User: The target is a bacterial PilZ domain-containing protein, possibly just one domain of it.

Its sequence: MNEKRKHSRVDSIYLLNYVHLDKNDKQLMQGMGRTINVSESGIMLETHVAFGENDTVDVVVGLKEDMVTIRGKVIFTRTAESGRYQSGIQFLVIEDASLATLRRYIDAFNALSANA

The starting nanobody: QWQLVESGGGLVQAGGSLRLSCTASGFTFSNAAFGWYRQTAGNEREWVAFIYSNGGTNYADSVKGRFTISRDNAKNTVYLQMNSLKPEDTAVYYCAAVDVDSDEFEFYWGQGTPVTVSS

Predicted starting complex, target first:
Amino acid sequence: MNEKRKHSRVDSIYLLNYVHLDKNDKQLMQGMGRTINVSESGIMLETHVAFGENDTVDVVVGLKEDMVTIRGKVIFTRTAESGRYQSGIQFLVIEDASLATLRRYIDAFNALSANA
Amino acid sequence: QWQLVESGGGLVQAGGSLRLSCTASGFTFSNAAFGWYRQTAGNEREWVAFIYSNGGTNYADSVKGRFTISRDNAKNTVYLQMNSLKPEDTAVYYCAAVDVDSDEFEFYWGQGTPVTVSS
């Protein structure tokens, strides 16, 4: 009897808030995106709006109440299906206070993806 | 099929309060995450607030401290309590649900409920 373990339904790990900024740090849009993959150096995020190459994007990562904002630069954006976009975002400076939270997020994300 | 129905919109004076409701059907409510978005004519939808299946919340900077998103899993309902309303909060408010169980990242939207904040 196969156990229905839909651990991929942990929306608090897969869904994050982003702030899309122009080159002058003017906020263009806030929204929610889905993490495709993540590491200490960057994140691939799926969104319903396209980010421009070299745009700045702040991502809010973490678990429950343990959340931090990390600034990154869009390295590339590609079209996904049905009007969605996948963007590779390289993290810029990660403050030491934020790094522990990011690592916990990465560990949680990897644990769910590995077992899927 | 996922269905979302917003209610509670209306006309209110600046400084007043409104509570929006979003009743969901056609899916397992407790597994879904929900958000509120708003839109004015000629503009893209603006994210307002989000609530995860575990109850965690997140807010746009423009509403933080004034708006509260909550959920009642027994009633399949998501709420947006809007306090200290300002004329710039005037918009059509949409409830959105997100299904993270599929391979596709997809939002499901309600029909919208208009809110007007008069000065």
């Amino acid at each position: 009897m196969n156990e229905k373990r839909k651990h991929s339904r942990v929306d608090s790990i897969y869904l994050l808030n982003y702030v899309h900024l122009d080159k002058n740090d003017k906020q263009l849009m806030q929204g929610m995106g889905r993490t495709i993959n993540v590491s200490e150096s960057g994140i691939m995020l799926e969104t319903h709006v396209a980010f421009g190459e070299n745009d700045t994007v702040d991502v809010v990562v973490g678990l429950k109440e343990d959340m931090v904002t990390i600034r990154g630069k869009v390295i590339f954006t590609r079209t996904a299906e049905s009007g969605r976009y996948q963007s590779g975002i390289q993290f810029l400076v990660i403050e030491d206070a934020s790094l522990a939270t990011l690592r916990r997020y990465i560990d949680a994300f990897n644990a769910l993806s590995a077992n899927a | 099929q996922w269905q979302l129905v917003e209610s509670g919109g209306g006309l209110v004076q600046a400084g007043g309060s409104l509570r929006l409701s979003c009743t969901a059907s056609g899916f397992t409510f407790s597994n879904a995450a929900f958000g509120w978005y708003r839109q004015t004519a000629g503009n893209e939808r603006e994210w307002v607030a989000f609530i995860y299946s575990n109850g965690g919340t997140n807010y746009a900077d423009s509403v933080k401290g004034r708006f509260t998103i909550s959920r009642d899993n027994a009633k399949n309902t998501v709420y947006l309590q809007m306090n200290s309303l300002k004329p710039e909060d005037t918009a059509v408010y949409y409830c959105a649900a997100v299904d993270v169980d599929s391979d596709e990242f997809e939002f499901y939207w309600g029909q919208g409920t208009p809110v007007t904040v008069s000065s």

Where is the site?

Model: It spans a helical stretch around target R9, D11 and S12, a strand surface including L15, M32 and R34, and loop residue H48. The nanobody covers it mainly with CDR2, CDR3 and framework W47. Numbering is sequential along each chain, not an antibody scheme. Every structure and effect on binding here is a computed prediction, not a measurement.

User: Take the best design so far as the baseline. Which way do binder substitutions Y52→H and E104→Q together shift affinity?

Model: Sharply downward, by prediction. In CDR2, Y52 rests against target D11, S12, L15 and M32 and hydrogen-bonds to the L15 backbone, while E104 in CDR3 only grazes target R34 and R84. The variant cannot be placed reliably. Losing the tyrosine seems the likelier cause, but the substitutions are not separated.

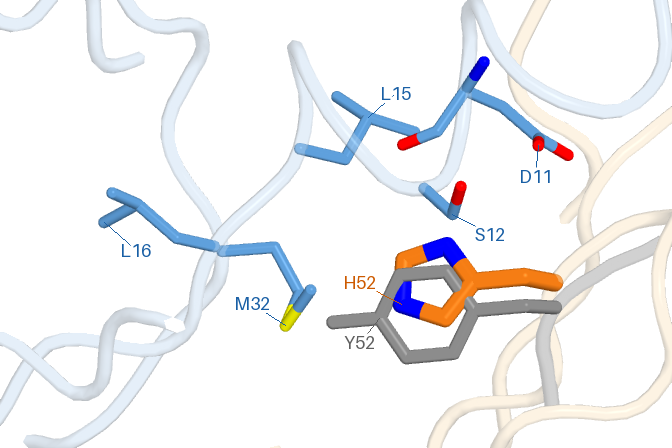
Binder Y52→H beside target D11, S12, L15 and M32, with the old side chain gray, the new one orange and target residues blue. The close-ups each come from a single predicted structure, whose polar contacts are dashed; the text goes by what most predictions agree on, which may be fewer bonds.

User: Does the variant with A33→L and Y52→R gain or lose affinity?

Model: It is predicted to lose a great deal. A33 in CDR1 sits against target D11, which binder Y52 also touches. Leucine and arginine might crowd that shared spot, but no dependable binding mode emerges to show which is responsible.

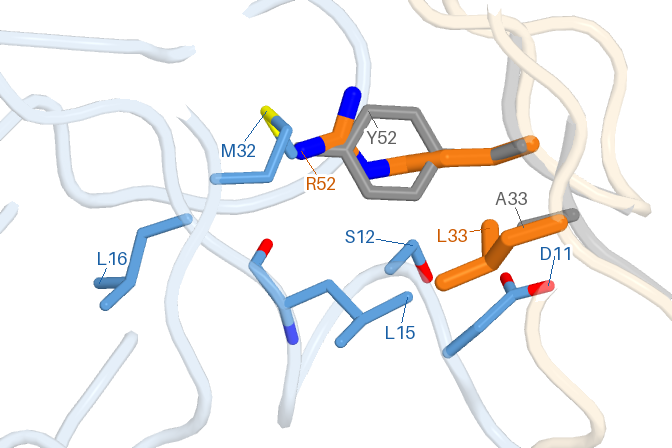
Binder Y52→R and A33→L, laid onto the baseline pose, near target D11, S12, L15 and M32.

User: Consider S53→T. Does it raise, lower or preserve binding?

Model: It lowers predicted binding. S53 in CDR2 hydrogen-bonds to target D11 through both backbone and side chain. Threonine keeps the hydroxyl, yet the nanobody's placement becomes uncertain, suggesting that the added methyl disturbs a close fit.

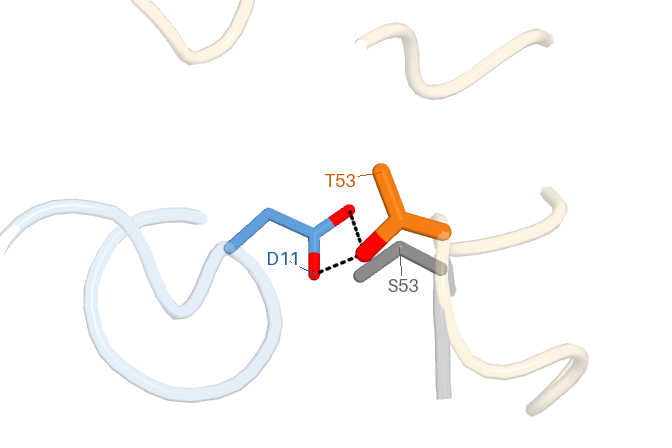
Binder S53→T beside target D11.

User: Characterise the effect of F105→Y on binding.

Model: Unfavourable: binding is expected to suffer. F105 in CDR3 nestles among target L15, G33, R34, E46, H48 and R84, with a backbone hydrogen bond to H48. With tyrosine, the complex is poorly defined. The extra hydroxyl may lack room or be costly to bury. The starting design remains the baseline.

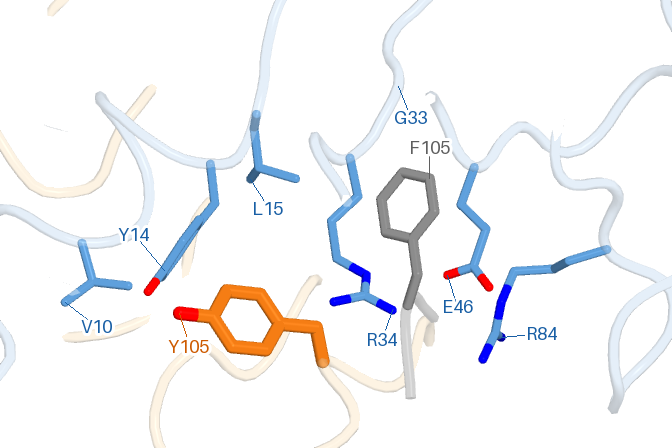
Binder F105→Y among target L15, G33, R34, E46 and R84.

User: Predict the direction in which Y59→F with E104→D shifts affinity.

Model: Upward; predicted affinity rises, and both enter the baseline. Y59 in CDR2 has no consistent target contact, and phenylalanine just brushes target Q30. At binder position 104, the shorter aspartate keeps the negative charge and a light touch on target R34, but no longer reaches R84. These marginal contacts do not explain the gain, and neither substitution can be credited alone.

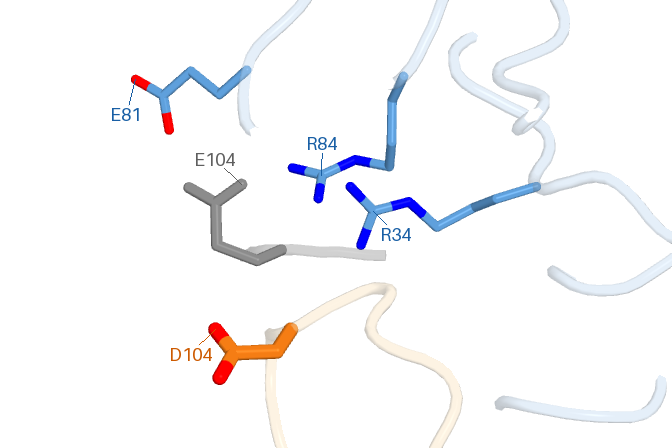
Binder E104→D near target R34, E81 and R84.

User: Tell me whether the Y52→F variant gains or loses affinity.

Model: It loses modelled affinity. Phenylalanine keeps the ring that lies against target D11, S12, L15 and M32, but lacks the hydroxyl that bonds to the L15 backbone. The nanobody no longer settles convincingly, which suggests that this polar link helps position CDR2.

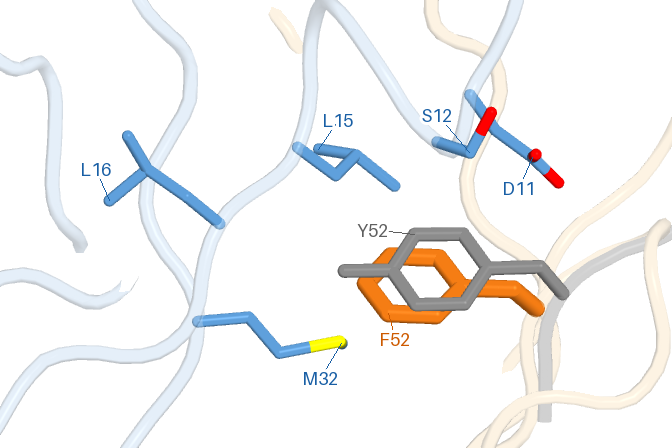
Binder Y52→F beside target D11, S12, L15 and M32.

User: Do S102→T and F107→E together raise, lower or preserve binding?

Model: They lower it greatly in the prediction. Both lie in CDR3, where baseline S102 has no lasting target contact and F107 leans on target H48. The variant has no trustworthy placement. Trading an aromatic contact for a charge is the more plausible cause, though that is not isolated.

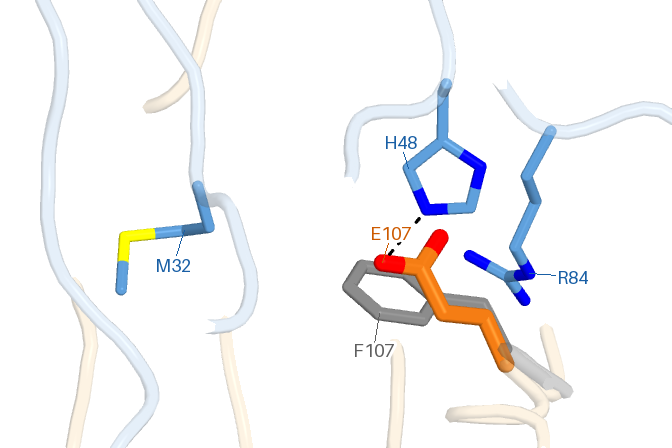
Binder F107→E near target M32, H48 and R84.

User: How would you characterise Y52→K?

Model: Favourable: computed binding improves, and K52 joins the baseline. Lysine still lies along target D11, S12 and L15, gives up M32, and hydrogen-bonds to the backbone of S12 as well as L15. Its flexible chain probably brings the amino group within reach of both carbonyls. Meanwhile binder Y37 picks up target M32, and binder F50 moves from target L15 to L16 and N17.

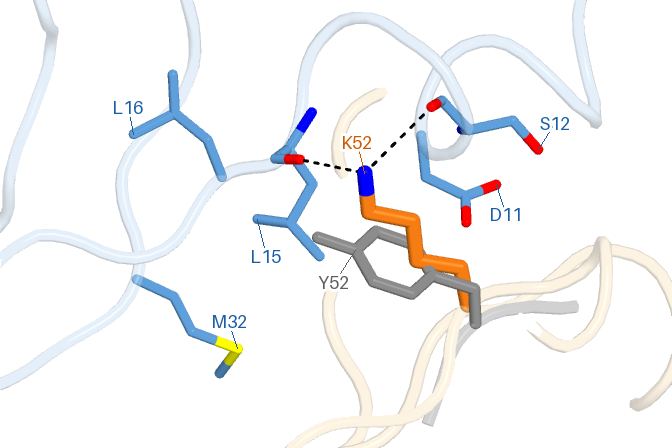
Binder Y52→K beside target D11, S12, L15, L16 and M32.

User: In which direction does V98→G shift affinity?

Model: Downward; affinity is expected to drop. V98 in CDR3 presses against target L15 and M32, which glycine hardly reaches. The nanobody shifts: its A33 moves from target D11 to L15, its Y37 leaves M32 for N17 and Q30, and its E44 loses M29. Valine seems to provide nonpolar filling that the rearrangement cannot replace.

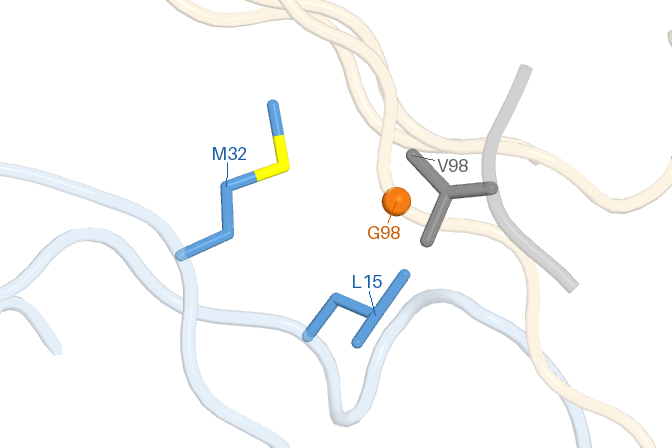
Binder V98→G beside target L15 and M32.

User: Does the variant carrying S53→T and F107→T gain or lose affinity?

Model: It loses heavily, by prediction. In the baseline, S53 bonds to target D11, and F107 now covers target M32 as well as H48. No reliable arrangement appears for the variant. S53→T is unfavourable alone in the starting design, and removing the ring may add to the damage.

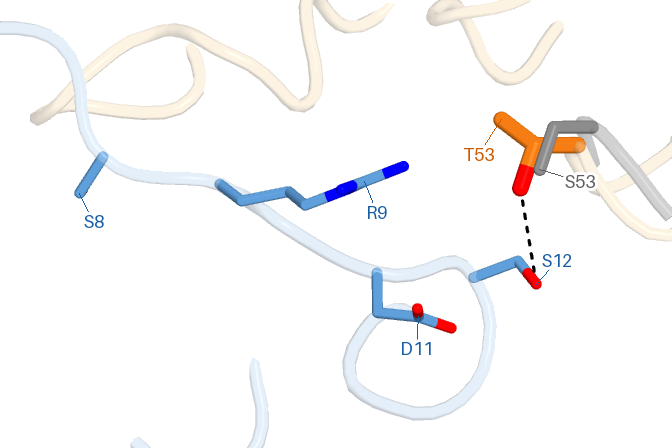
Binder S53→T near target S8, R9, D11 and S12.

User: Consider F105→Y on the present baseline. Does it raise, lower or preserve binding?

Model: It lowers predicted binding steeply. F105 occupies the same pocket between target L15, R34, E46 and their neighbours, and tyrosine again leaves the docking uncertain. The substitutions carried forward apparently make the pocket no more welcoming to a hydroxyl.

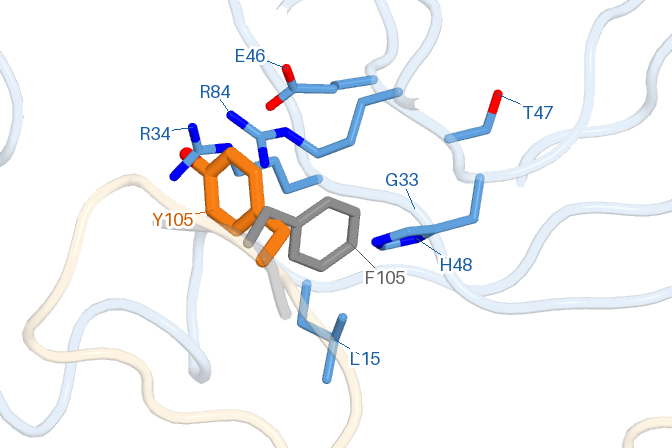
Binder F105→Y, laid onto the baseline pose, among target L15, R34, E46, H48 and R84.

User: Characterise the effect of D101→N.

Model: Favourable: binding is predicted to improve, so N101 is kept. In CDR3, baseline D101 only skims target H7, V10 and R34. Asparagine settles against H7 and gains a backbone hydrogen bond with R34. A neutral amide of similar size may let the loop sit closer, since it sheds water more easily than a carboxylate.

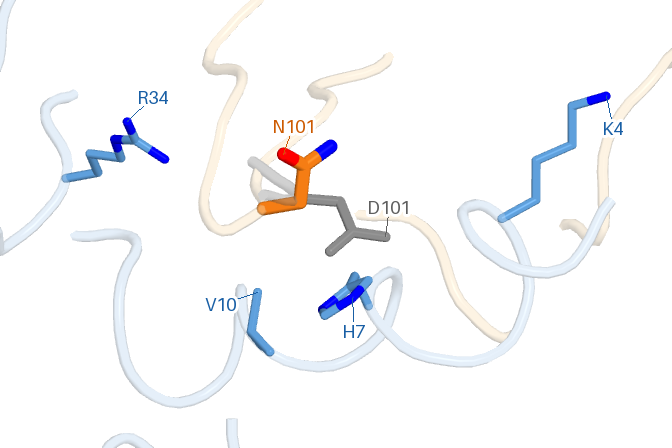
Binder D101→N near target H7, V10 and R34.

User: Predict which way K52→F with S102→T moves affinity.

Model: Far downward, as modelled. Phenylalanine touches target D11, S12, L15 and M32 but forfeits lysine's bonds to the S12 and L15 backbone. Binder N31, Y37 and F50 also lose their packing against target S8, M32 and L16, respectively. T102 gives up only a faint contact with target R34, so position 52 looks more important, though this pair cannot establish that.

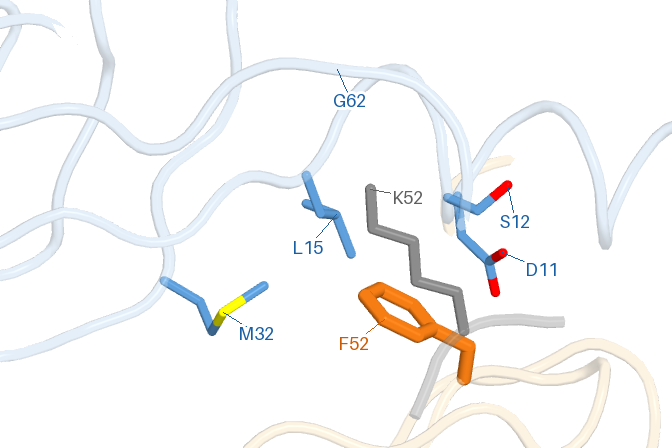
Binder K52→F beside target D11, S12, L15 and M32.

User: Tell me whether the variant with S53→T and N54→G gains or loses affinity.

Model: A large loss is predicted. S53 now hydrogen-bonds to target D11 and S12, while its CDR2 neighbour N54 rests on S12 and makes a backbone hydrogen bond with target K64. The variant finds no clear seat. Glycine may loosen a turn that threonine already strains, but their shares are unknown.

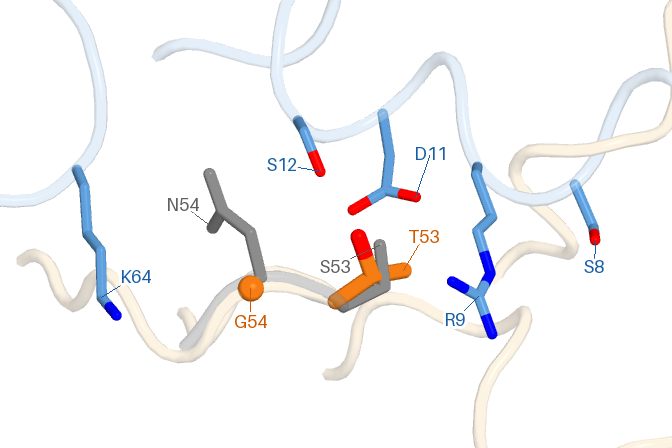
Binder S53→T and N54→G, laid onto the baseline pose, near target D11, S12 and K64.

User: Take K52→F alone. Does it raise, lower or preserve binding?

Model: It lowers computed binding greatly, even without S102→T. The bonds to the target S12 and L15 backbone vanish again, along with the same packing by binder N31, Y37 and F50. Neither the ring's contacts nor a new salt bridge from binder D103 to target R9 compensates. Hydrogen bonding appears to matter more here than nonpolar coverage.

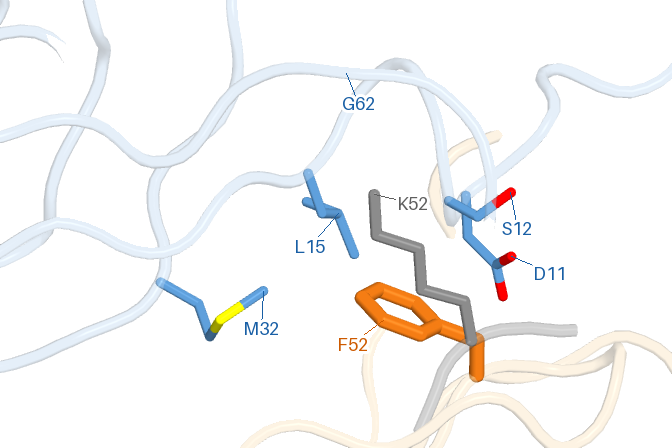
Binder K52→F near target D11, S12, L15, M32 and G62.

User: What is the effect of N101→D together with F107→E?

Model: Strongly unfavourable for predicted binding, so the baseline stands. The pair removes the asparagine that engages target H7 and R34 and the ring covering target M32 and H48, leaving the complex unresolved. It reverses a favourable substitution and puts a charge against a partly nonpolar patch, and both may contribute.

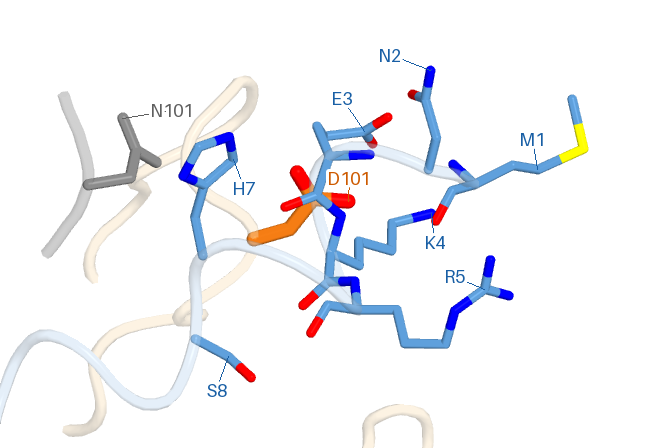
Binder N101→D, laid onto the baseline pose, near target K4, R5, H7 and S8.

User: Which design is best overall?

Model: The one carrying Y52→K, Y59→F, D101→N and E104→D. Its predicted binding is far better than the starting design's, with moderate confidence in the modelled interface.

Its sequence: QWQLVESGGGLVQAGGSLRLSCTASGFTFSNAAFGWYRQTAGNEREWVAFIKSNGGTNFADSVKGRFTISRDNAKNTVYLQMNSLKPEDTAVYYCAAVDVNSDDFEFYWGQGTPVTVSS

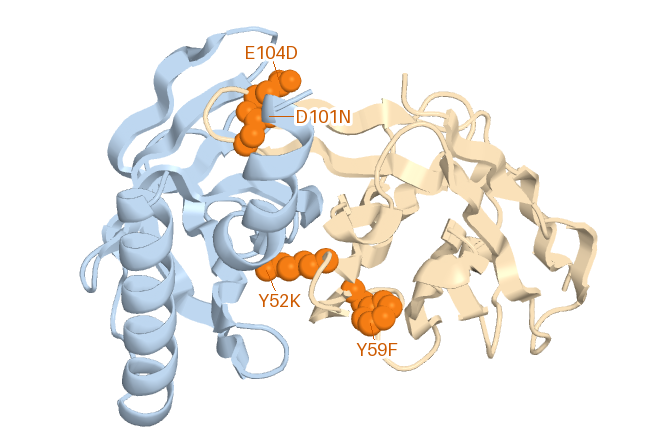
The whole final complex, with the target pale blue, the binder pale orange and side chains that differ from the start as orange spheres.

User: What does this target want from a binder?

Model: In CDR2, the predictions favour well-placed hydrogen bonds: lysine at 52 to reach the target S12 and L15 backbone, and a small serine at 53 for target D11 and S12. Tyrosine at 52 comes behind lysine. Histidine and arginine can also donate hydrogen bonds but fare badly, though each appears only alongside another substitution.

In CDR3, they favour nonpolar packing: V98 on target L15 and M32, F105 in the pocket by target R34 and E46, and probably F107 on target M32 and H48. Neutral asparagine is preferred to aspartate at 101, and binder F59 and D104 are supported only as a pair. Binder W47, F50 and V100 also carry the interface, but no variant tests them.

The predictions argue against phenylalanine at 52, threonine at 53, glycine at 98 and tyrosine at 105, and, less directly, against trading the ring at 107 for a small polar or acidic side chain.